The target was a transcriptional regulator of the BlaI/MecI/CopY family from Actinomycetes.

Target sequence: MRRRSGELESEVLAALWAADGAMTPAQVQTELGGSLAYTTVVTILSRLHDKGVAARERQGRAYAYSPVQDEPGRAAGRMRKLLDAEPDRRLVLTRFVTDLSEEDEVLLRQLLADSDG

Starting minibinder sequence: MSEASRRRLLEALEDPLDEIAYVLIRALKRARRRGEISAEEYREAIREVMRELYRLKEEAREWVESLA

Structure prediction before any mutation:
Amino acid sequence: MRRRSGELESEVLAALWAADGAMTPAQVQTELGGSLAYTTVVTILSRLHDKGVAARERQGRAYAYSPVQDEPGRAAGRMRKLLDAEPDRRLVLTRFVTDLSEEDEVLLRQLLADSDG
Amino acid sequence: MSEASRRRLLEALEDPLDEIAYVLIRALKRARRRGEISAEEYREAIREVMRELYRLKEEAREWVESLA
């Protein structure tokens, strides 16, 4: 029986939780026994990041991944999940921005300017 | 049942499961730090929690999709 996509995601996420630090796709590949193609592992890790359950940071030419485990990170992940569930992403973002406090608006503008730089 | 209603119901089932798994994972990390379980026992327990989480989410999806 062919392994389902969600089952592989669960195994990869388990590897991230079991590790003592962030893992590159090569390290995840080795941890899972080496039978998965490198590109498959990269795809799965990207999906976990897009879902907000894994964080990543650049380490050389690759990303290193870790599970989202701090309260701000978990909150950000839930926000991403809510946004991805809505068919009109633009409308959701528009209403979110419209309701921002002045303090949060300033902070968001600063954060976006920093990420562009 | 509409597709939007199915999606909302599934999220209502899956969100608590994610929270339970997180609580269990945090408890396992604490036990490992305290030396109450070994690193290998910790890794095995993490894999079991994630496997059972996946299985329960699959059952929830199947149940929601069976609703006419």
């Amino acid at each position: 029986m062919r392994r389902r996509s969600g089952e592989l995601e669960s195994e990869v996420l388990a590897a991230l939780w079991a590790a003592d630090g962030a893992m590159t796709p090569a390290q995840v590949q080795t941890e899972l026994g080496g039978s998965l193609a490198y590109t498959t592992v990269v795809t799965i890790l990207s999906r976990l990041h897009d879902k907000g359950v894994a964080a990543r940071e650049r380490q050389g030419r690759a990303y290193a991944y870790s599970p989202v485990q701090d309260e701000p990170g978990r909150a950000a992940g839930r926000m991403r999940k809510l946004l991805d569930a809505e068919p009109d992403r633009r409308l959701v973002l528009t209403r979110f921005v419209t309701d921002l406090s002045e303090e949060d608006e300033v902070l968001l503008r600063q954060l976006l300017a920093d990420s562009d730089g | 049942m509409s597709e939007a209603s199915r999606r909302r119901l599934l999220e209502a089932l899956e969100d608590p499961l994610d929270e339970i798994a997180y609580v269990l994972i945090r408890a396992l990390k604490r036990a490992r730090r305290r030396g109450e379980i070994s690193a290998e026992e910790y890794r095995e327990a993490i894999r079991e929690v994630m496997r059972e989480l996946y299985r329960l989410k699959e059952e929830a999806r199947e149940w929601v999709e069976s609703l006419a």

All structures and binding outcomes described here were predicted by computation, and none was measured.

In the first round, the binder swaps Glu44Arg/Tyr54Phe were likely a wash for predicted binding, and the starting design was retained. Both positions lay in the binder's second helix, where neither glutamate nor arginine at 44 made lasting contact with the target. Phenylalanine at 54 rested against the target's Gly6, Glu7 and Ser10 just as tyrosine had, suggesting that the ring supplied the contact and the hydroxyl added little.

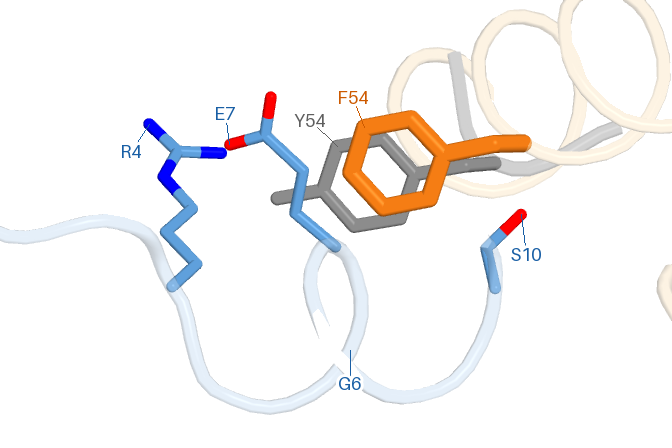
Tyr54Phe beside target Arg4, Gly6, Glu7 and Ser10, with the old side chain in gray, the new one in orange and the target's residues in blue. Only one of the repeated predictions is pictured each time, with dashes for its possible hydrogen bonds; some don't hold up in repeat predictions, and the text doesn't count them.

Met50Phe, in round two, seemed to help predicted binding and gave the best design so far. Methionine at this second-helix position had touched the target's Leu13 and Ala14 and made a backbone hydrogen bond to Ser10. Phenylalanine preserved those interactions and also reached the target's Trp17. Its broad, rigid ring probably covered this nonpolar patch more fully than the flexible methionine chain.

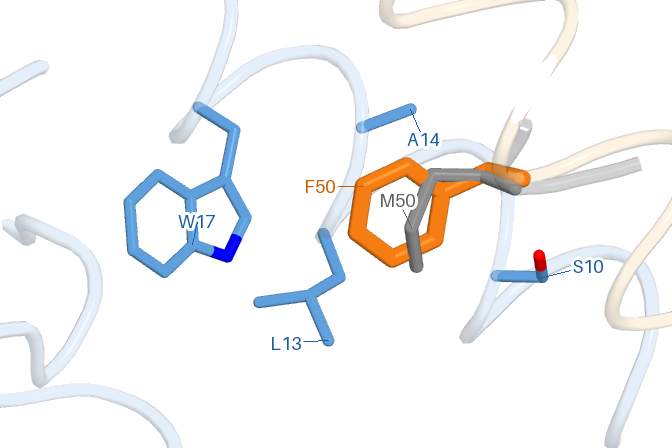
Met50Phe with target Ser10, Leu13, Ala14 and Trp17.

Within the binder, round three's Tyr22Glu/Arg47Lys/Phe50Ile greatly decreased predicted affinity and was discarded. Tyr22, in the first helix, had lain against the target's Trp17 and Arg74 and hydrogen-bonded to Glu71 and the Gln69 backbone. Arg47, in the second, had paired with the target's Glu31. The variant could not be placed reliably, so its contacts were unknown. Removing two rings from around target Trp17 was a plausible cause, though no single swap could be blamed.

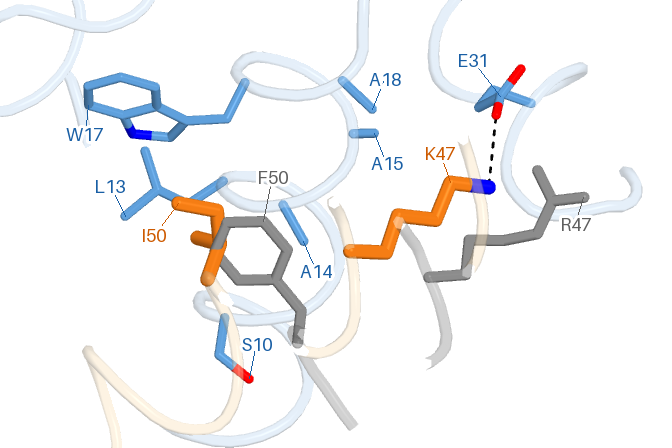
Phe50Ile and Arg47Lys with target residues including Leu13, Ala14, Trp17 and Glu31.

Modelled binding after Lys29Arg, in round four, remained comparable, and the best design so far kept its lysine. Either side chain reached from the first helix to lean on the target's Trp17. Both carry a positive charge on a long hydrocarbon stem, which may explain why they served equally well.

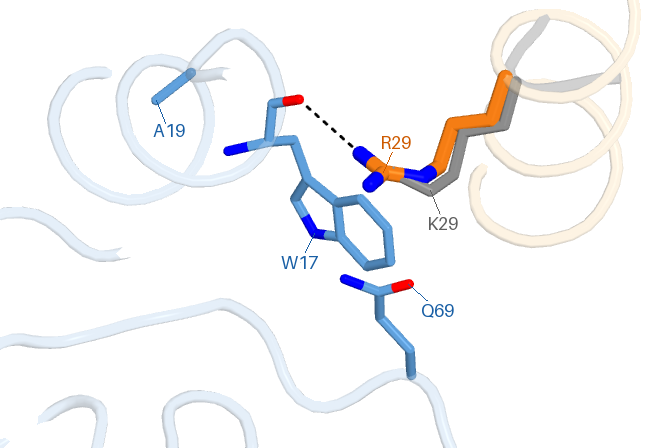
Lys29Arg near target Trp17, Ala19 and Gln69.

Round five assessed Tyr42Leu/Phe50Tyr, which was predicted to bind far less strongly than the best design so far and was dropped. No dependable bound arrangement emerged. The binder's Tyr42, in the second helix, had touched target Ala18 and hydrogen-bonded to the Trp17 backbone, a bond that a leucine side chain cannot make. Tyrosine at 50 would have brought a hydroxyl to a largely nonpolar patch. Either change, or both, could have been responsible.

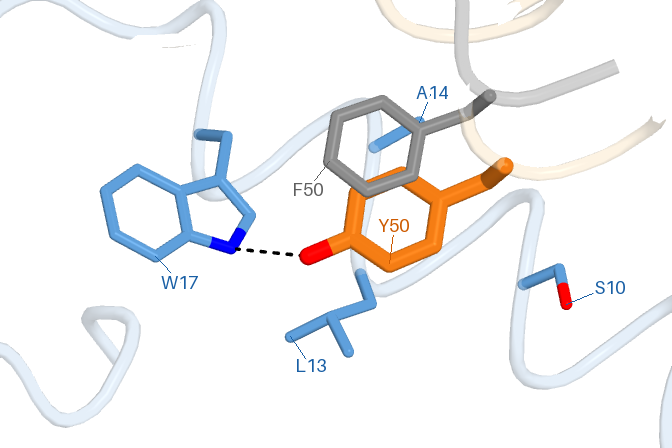
Phe50Tyr with target Ser10, Leu13, Ala14 and Trp17.

With Glu19Asp/Tyr22Trp/Ile25Ala in round six, computed affinity rose, and all three first-helix swaps were carried forward. Aspartate at 19 maintained the salt bridges to the target's Arg74 and Arg78. Tryptophan at 22 spread across target Trp17, Gln69, Asp70, Glu71 and Arg74, exchanging tyrosine's hydrogen bonds for one to the Val68 backbone. Alanine at 25 still touched Trp17. The binder's Arg26 and Tyr42 also settled against that target ring, and Arg26 bonded to the backbone of target Gln69. The smaller residue at 25 may have made room for the larger one at 22, but their contributions were not separated.

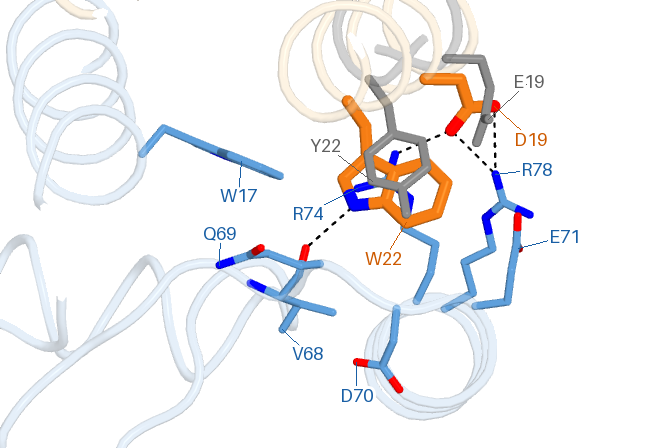
Tyr22Trp and Glu19Asp with target Trp17, Val68 through Glu71, Arg74 and Arg78.

Asp19Arg/Lys29Glu, in round seven, was a likely setback for predicted binding and was not kept. Arginine at 19 gave up the salt bridges to target Arg74 and Arg78, and although it found Glu71, it placed its positive charge near Arg74. Glutamate at 29 only grazed target Trp17, whereas lysine had rested on both Trp17 and Gln69. Charge repulsion and thinner packing could each have contributed.

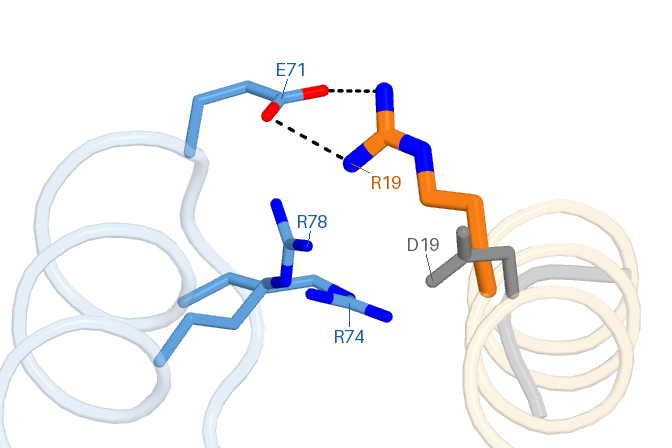
Asp19Arg among target Glu71, Arg74 and Arg78.

In round eight, Ala25Val/Arg32Glu/Phe50Leu appeared to hurt modelled binding badly and was set aside. Valine at 25 stayed in touch with the target's Trp17, but leucine at 50 reached only Leu13 and Ala14. Reversing the charge at 32, in the first helix, removed a salt bridge to target Asp20. The binder's Trp22 also came away from target Trp17, its Tyr42 left target Ala18, and its Lys57 approached the like-charged target Lys51. The combination seemed to have unsettled much of the interface.

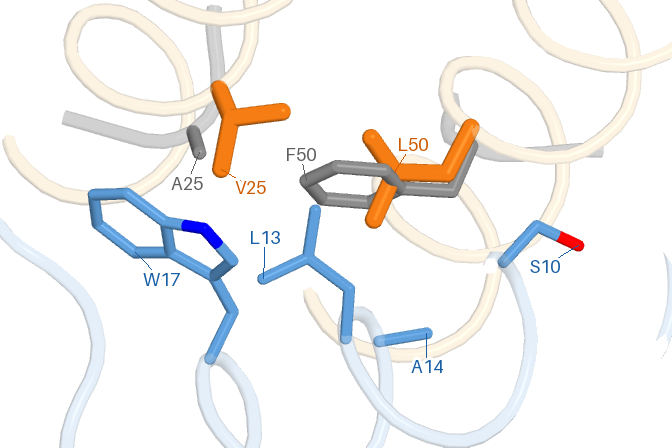
Phe50Leu and Ala25Val with target Ser10, Leu13, Ala14 and Trp17.

Made in the updated binder in round nine, Lys29Arg did not appreciably alter predicted affinity, so lysine stayed. Where lysine had lain against the target's Trp17 and Gln69, arginine touched Gln69 and hydrogen-bonded to the backbones of Trp17 and Ala19. Such bonds replace ones that the same groups make with water, so their net value may have been small.

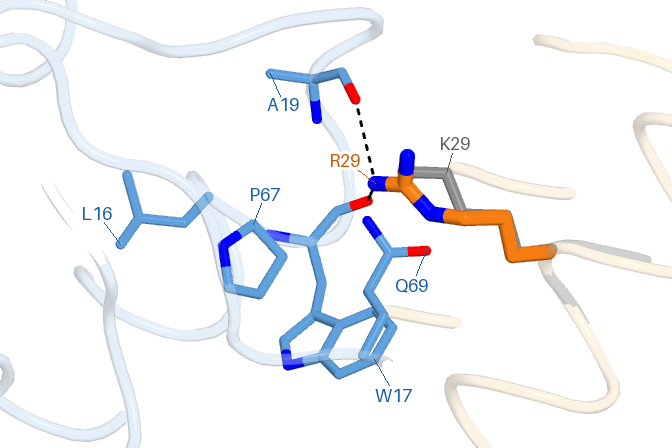
Lys29Arg with target Leu16, Trp17, Ala19, Pro67 and Gln69.

Predicted binding improved after round ten's Glu11Phe/Ala68Pro, and both swaps entered the best design so far. Glutamate at 11, in the first helix, had made no persistent contact, whereas phenylalanine nestled against the target's Lys81, Leu82 and Ala85. New salt bridges joined binder Arg8 to target Glu86, binder Asp15 to target Arg78, and binder Asp18 to target Lys81, while the one between binder Glu58 and target Arg4 disappeared. Position 68, at the binder's tail, had no stable contact before or after. The added nonpolar packing offered the readier explanation, although Glu11Phe was never tried alone.

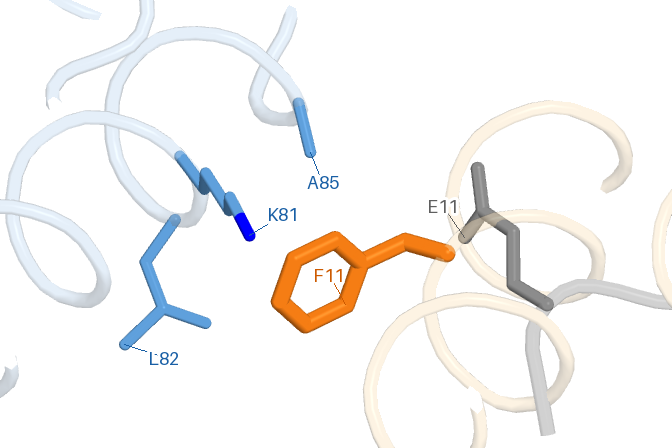
Glu11Phe beside target Lys81, Leu82 and Ala85.

The Arg7Asn variant of round eleven was computed to bind about as strongly as the best design so far and was not adopted. Arginine, early in the first helix, had hydrogen-bonded to the backbone of target Asp84, while the shorter asparagine merely brushed Ala85. That bond at the edge of the interface appeared dispensable.

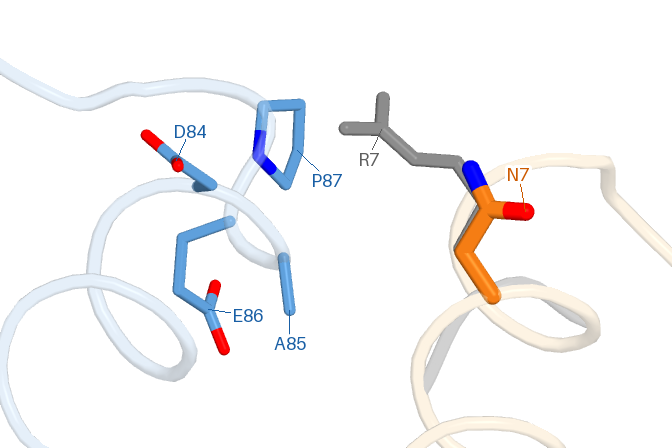
Arg7Asn near target Asp84, Ala85, Glu86 and Pro87.

With Trp22Gln/Phe50Ser/Tyr54Asn in round twelve, expected affinity fell steeply, and the swaps were rejected. The three rings had covered a target surface running from Gly6 past Trp17 to the loop around Gln69. With smaller polar side chains in their place, the binder had no trustworthy position on the target. The combined loss of packing was the probable cause.

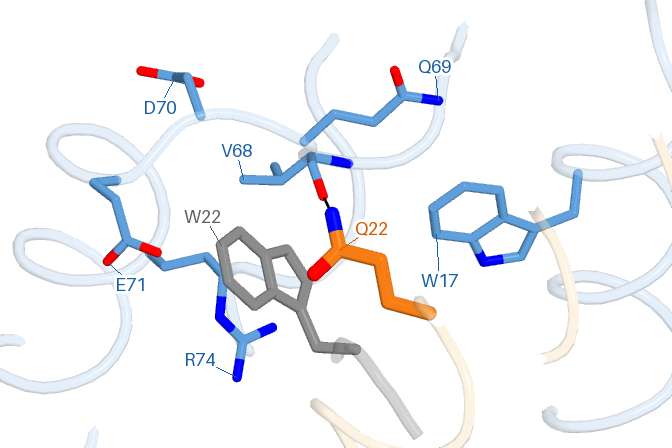
Trp22Gln with target Trp17, Val68 through Glu71, and Arg74.

Tyr42Arg, in round thirteen, was predicted to be a setback, and tyrosine remained. Arginine hydrogen-bonded to the backbones of target Trp17, Ala18 and Ala19 and still touched Ala18, but lacked tyrosine's packing against Trp17. It also paired with target Asp20, while the binder's Arg32 lost that same partner. Farther away, binder Glu58 regained target Arg4. The extra polar contacts apparently did not repay the loss of the ring, perhaps because the bridge to Asp20 only replaced an existing one.

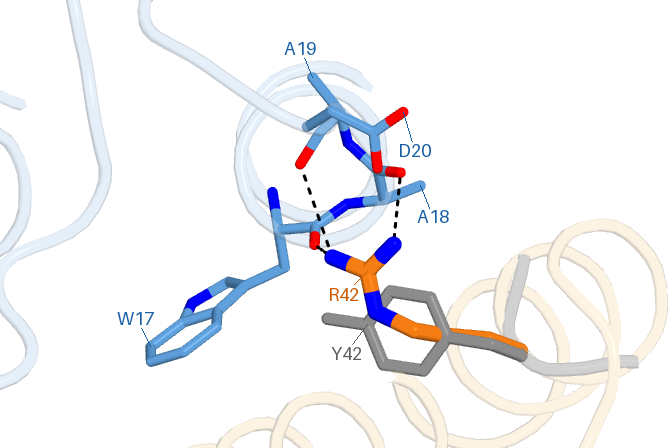
Tyr42Arg beside target Trp17, Ala18, Ala19 and Asp20.

Round fourteen's Arg26Glu/Phe50Val/Tyr54Glu seemed to damage predicted binding severely and went no further. The binder's Arg26 had rested on target Trp17, bonded to the Gln69 backbone and paired with Glu71. The variant yielded no reliable complex, leaving only chemical inference. Glutamate at 26 would have faced the acidic target Glu71, glutamate at 54 would have neighboured target Glu7, and valine at 50 offered much less surface than phenylalanine.

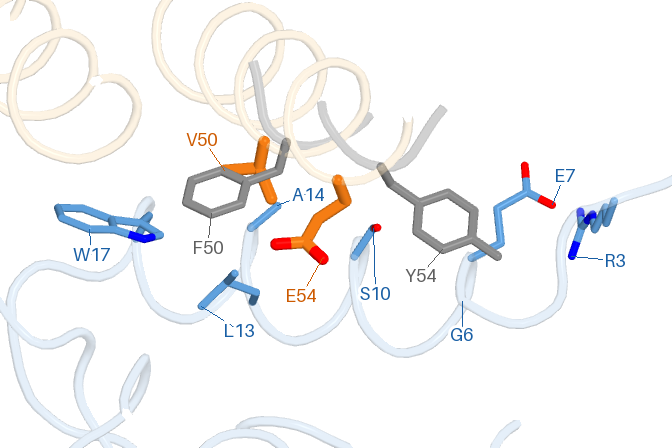
Phe50Val and Tyr54Glu with target residues including Gly6, Glu7, Ser10, Leu13 and Trp17.

In round fifteen, the Trp22Tyr/Arg26Leu/Phe50Met change sharply decreased the binder's computed affinity and was discarded. Tyrosine at 22 touched only the target's Gln69 and Arg74. Leucine at 26 lay against target Trp17 and Gln69 but could supply neither arginine's hydrogen bond nor its salt bridge, and binder Asp19 lost target Arg78. Methionine at 50 still reached target Ser10, Leu13, Ala14 and Trp17, though without the backbone hydrogen bond. Contact with Trp17 from that position was evidently not sufficient by itself.

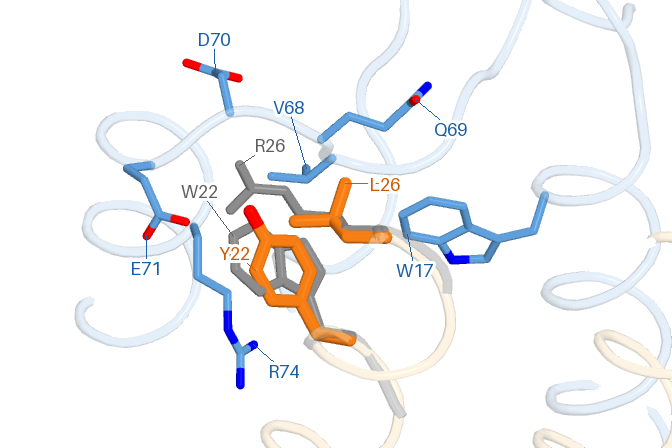
Trp22Tyr and Arg26Leu with target Trp17, Val68 through Glu71, and Arg74.

Modelled binding deteriorated greatly after Ile46Glu in round sixteen, so isoleucine was retained. From the second helix it had pressed against the target's Ala14, Trp17 and Ala18, and with glutamate there the binder could not be confidently positioned. Because this swap stood alone, the loss could be assigned to it. Burying a carboxylate on that patch would probably have stripped away its water without providing a countercharge.

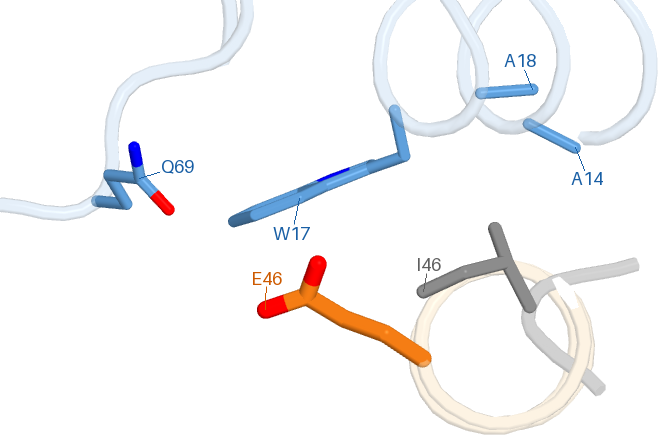
Ile46Glu with target Ala14, Trp17, Ala18 and Gln69.

Round seventeen assessed Arg32Leu/Phe50Leu, which was expected to bind less strongly than the best design so far and was dropped. Leucine at 32 forfeited the salt bridge to target Asp20, and leucine at 50 again held target Leu13 and Ala14 while losing Trp17 and the bond to Ser10. Binder Phe11 also slipped from target Ala85, and binder Tyr54 from target Glu7. New polar links, from binder Asp15 to target Arg74 and from binder Lys29 to the target's backbone, apparently fell short of compensating.

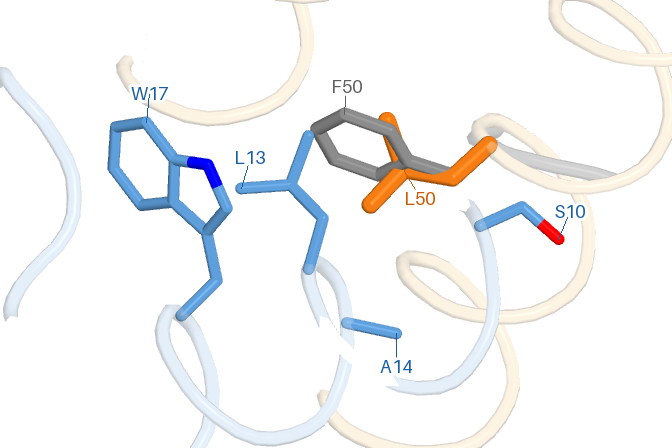
Phe50Leu with target Ser10, Leu13, Ala14 and Trp17.

With Lys29Arg in round eighteen, predicted affinity stayed about where it was, and the best design so far was unchanged. Lysine by now only skimmed the target's Trp17, Ala19 and Gln69. Arginine lay against Gln69 and again bonded to the Trp17 and Ala19 backbones, while binder Glu58 paired with target Arg4. As before, a richer set of contacts brought no clear advantage.

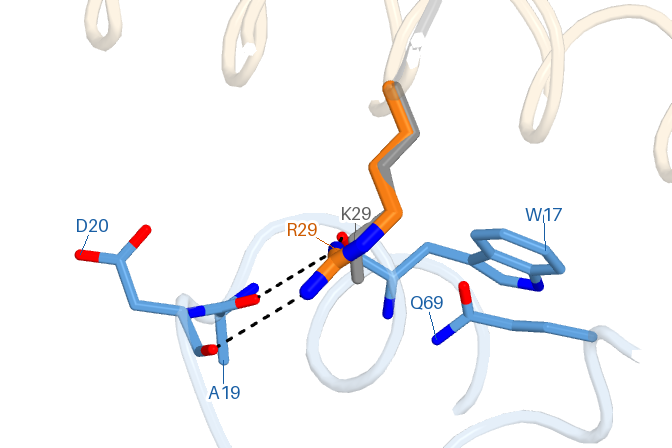
Lys29Arg near target Trp17, Ala19, Asp20 and Gln69.

Ala27Gly/Glu36Leu, in round nineteen, was likely a setback for modelled binding and was not kept. Neither position 27, in the first helix, nor 36, in the connecting loop, engaged the target steadily before or after, so the contacts did not explain the result. Glycine tends to destabilize helices and an exposed leucine is poorly solvated, which made an effect on the binder's own fold conceivable.

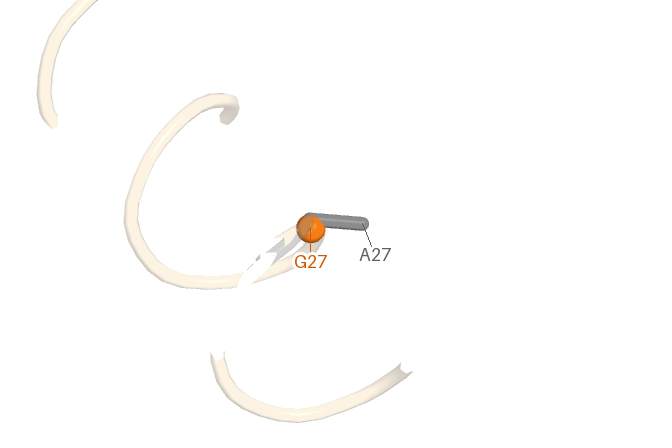
Ala27Gly in the binder, with no target residue close enough to be drawn.

The best design overall came from round ten and carried Glu11Phe/Glu19Asp/Tyr22Trp/Ile25Ala/Met50Phe/Ala68Pro. It was predicted to bind far better than the starting design, through a confidently modelled interface.

Final sequence: MSEASRRRLLFALEDPLDDIAWVLARALKRARRRGEISAEEYREAIREVFRELYRLKEEAREWVESLP

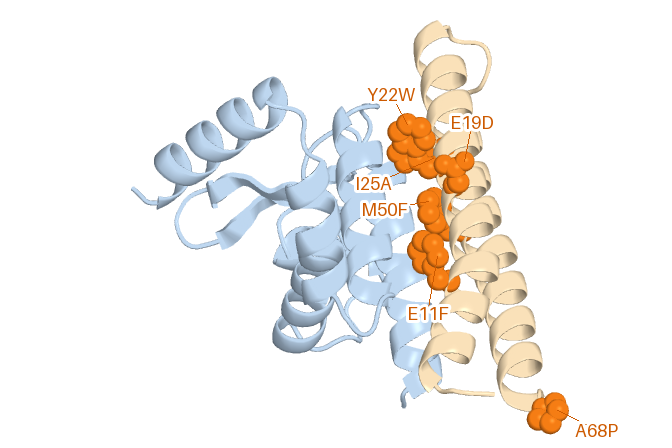
The whole final complex, with the target in pale blue, the binder in pale orange and the side chains that differ from the start as orange spheres.

Taken together, the predictions favored a binder that enclosed the target's Trp17 and covered the neighbouring Leu13, Ala14 and Ala18. Single swaps gave the firmest evidence, supporting phenylalanine over methionine at binder position 50, nonpolar isoleucine over glutamate at 46, and tyrosine over arginine at 42. Tryptophan at 22, a small residue at 25 and arginine at 26 completed the enclosure, though these were tested only in combinations. On the flanks, the favored design placed phenylalanine at 11 against target Lys81, Leu82 and Ala85, and a ring at 54, where tyrosine and phenylalanine appeared interchangeable.

Around that core, the predictions favored complementary charges: acidic binder residues at 15, 18 and 19 facing the target's Arg74, Arg78 and Lys81, and binder arginines at 8, 26 and 32 facing its Glu86, Glu71 and Asp20. They were largely indifferent to hydrogen bonds from binder positions 7 and 29. They disfavored designs that put charge into the nonpolar patch, reversed the charges at 19, 26 or 32, or traded the rings around the target's Trp17 for smaller or more polar side chains.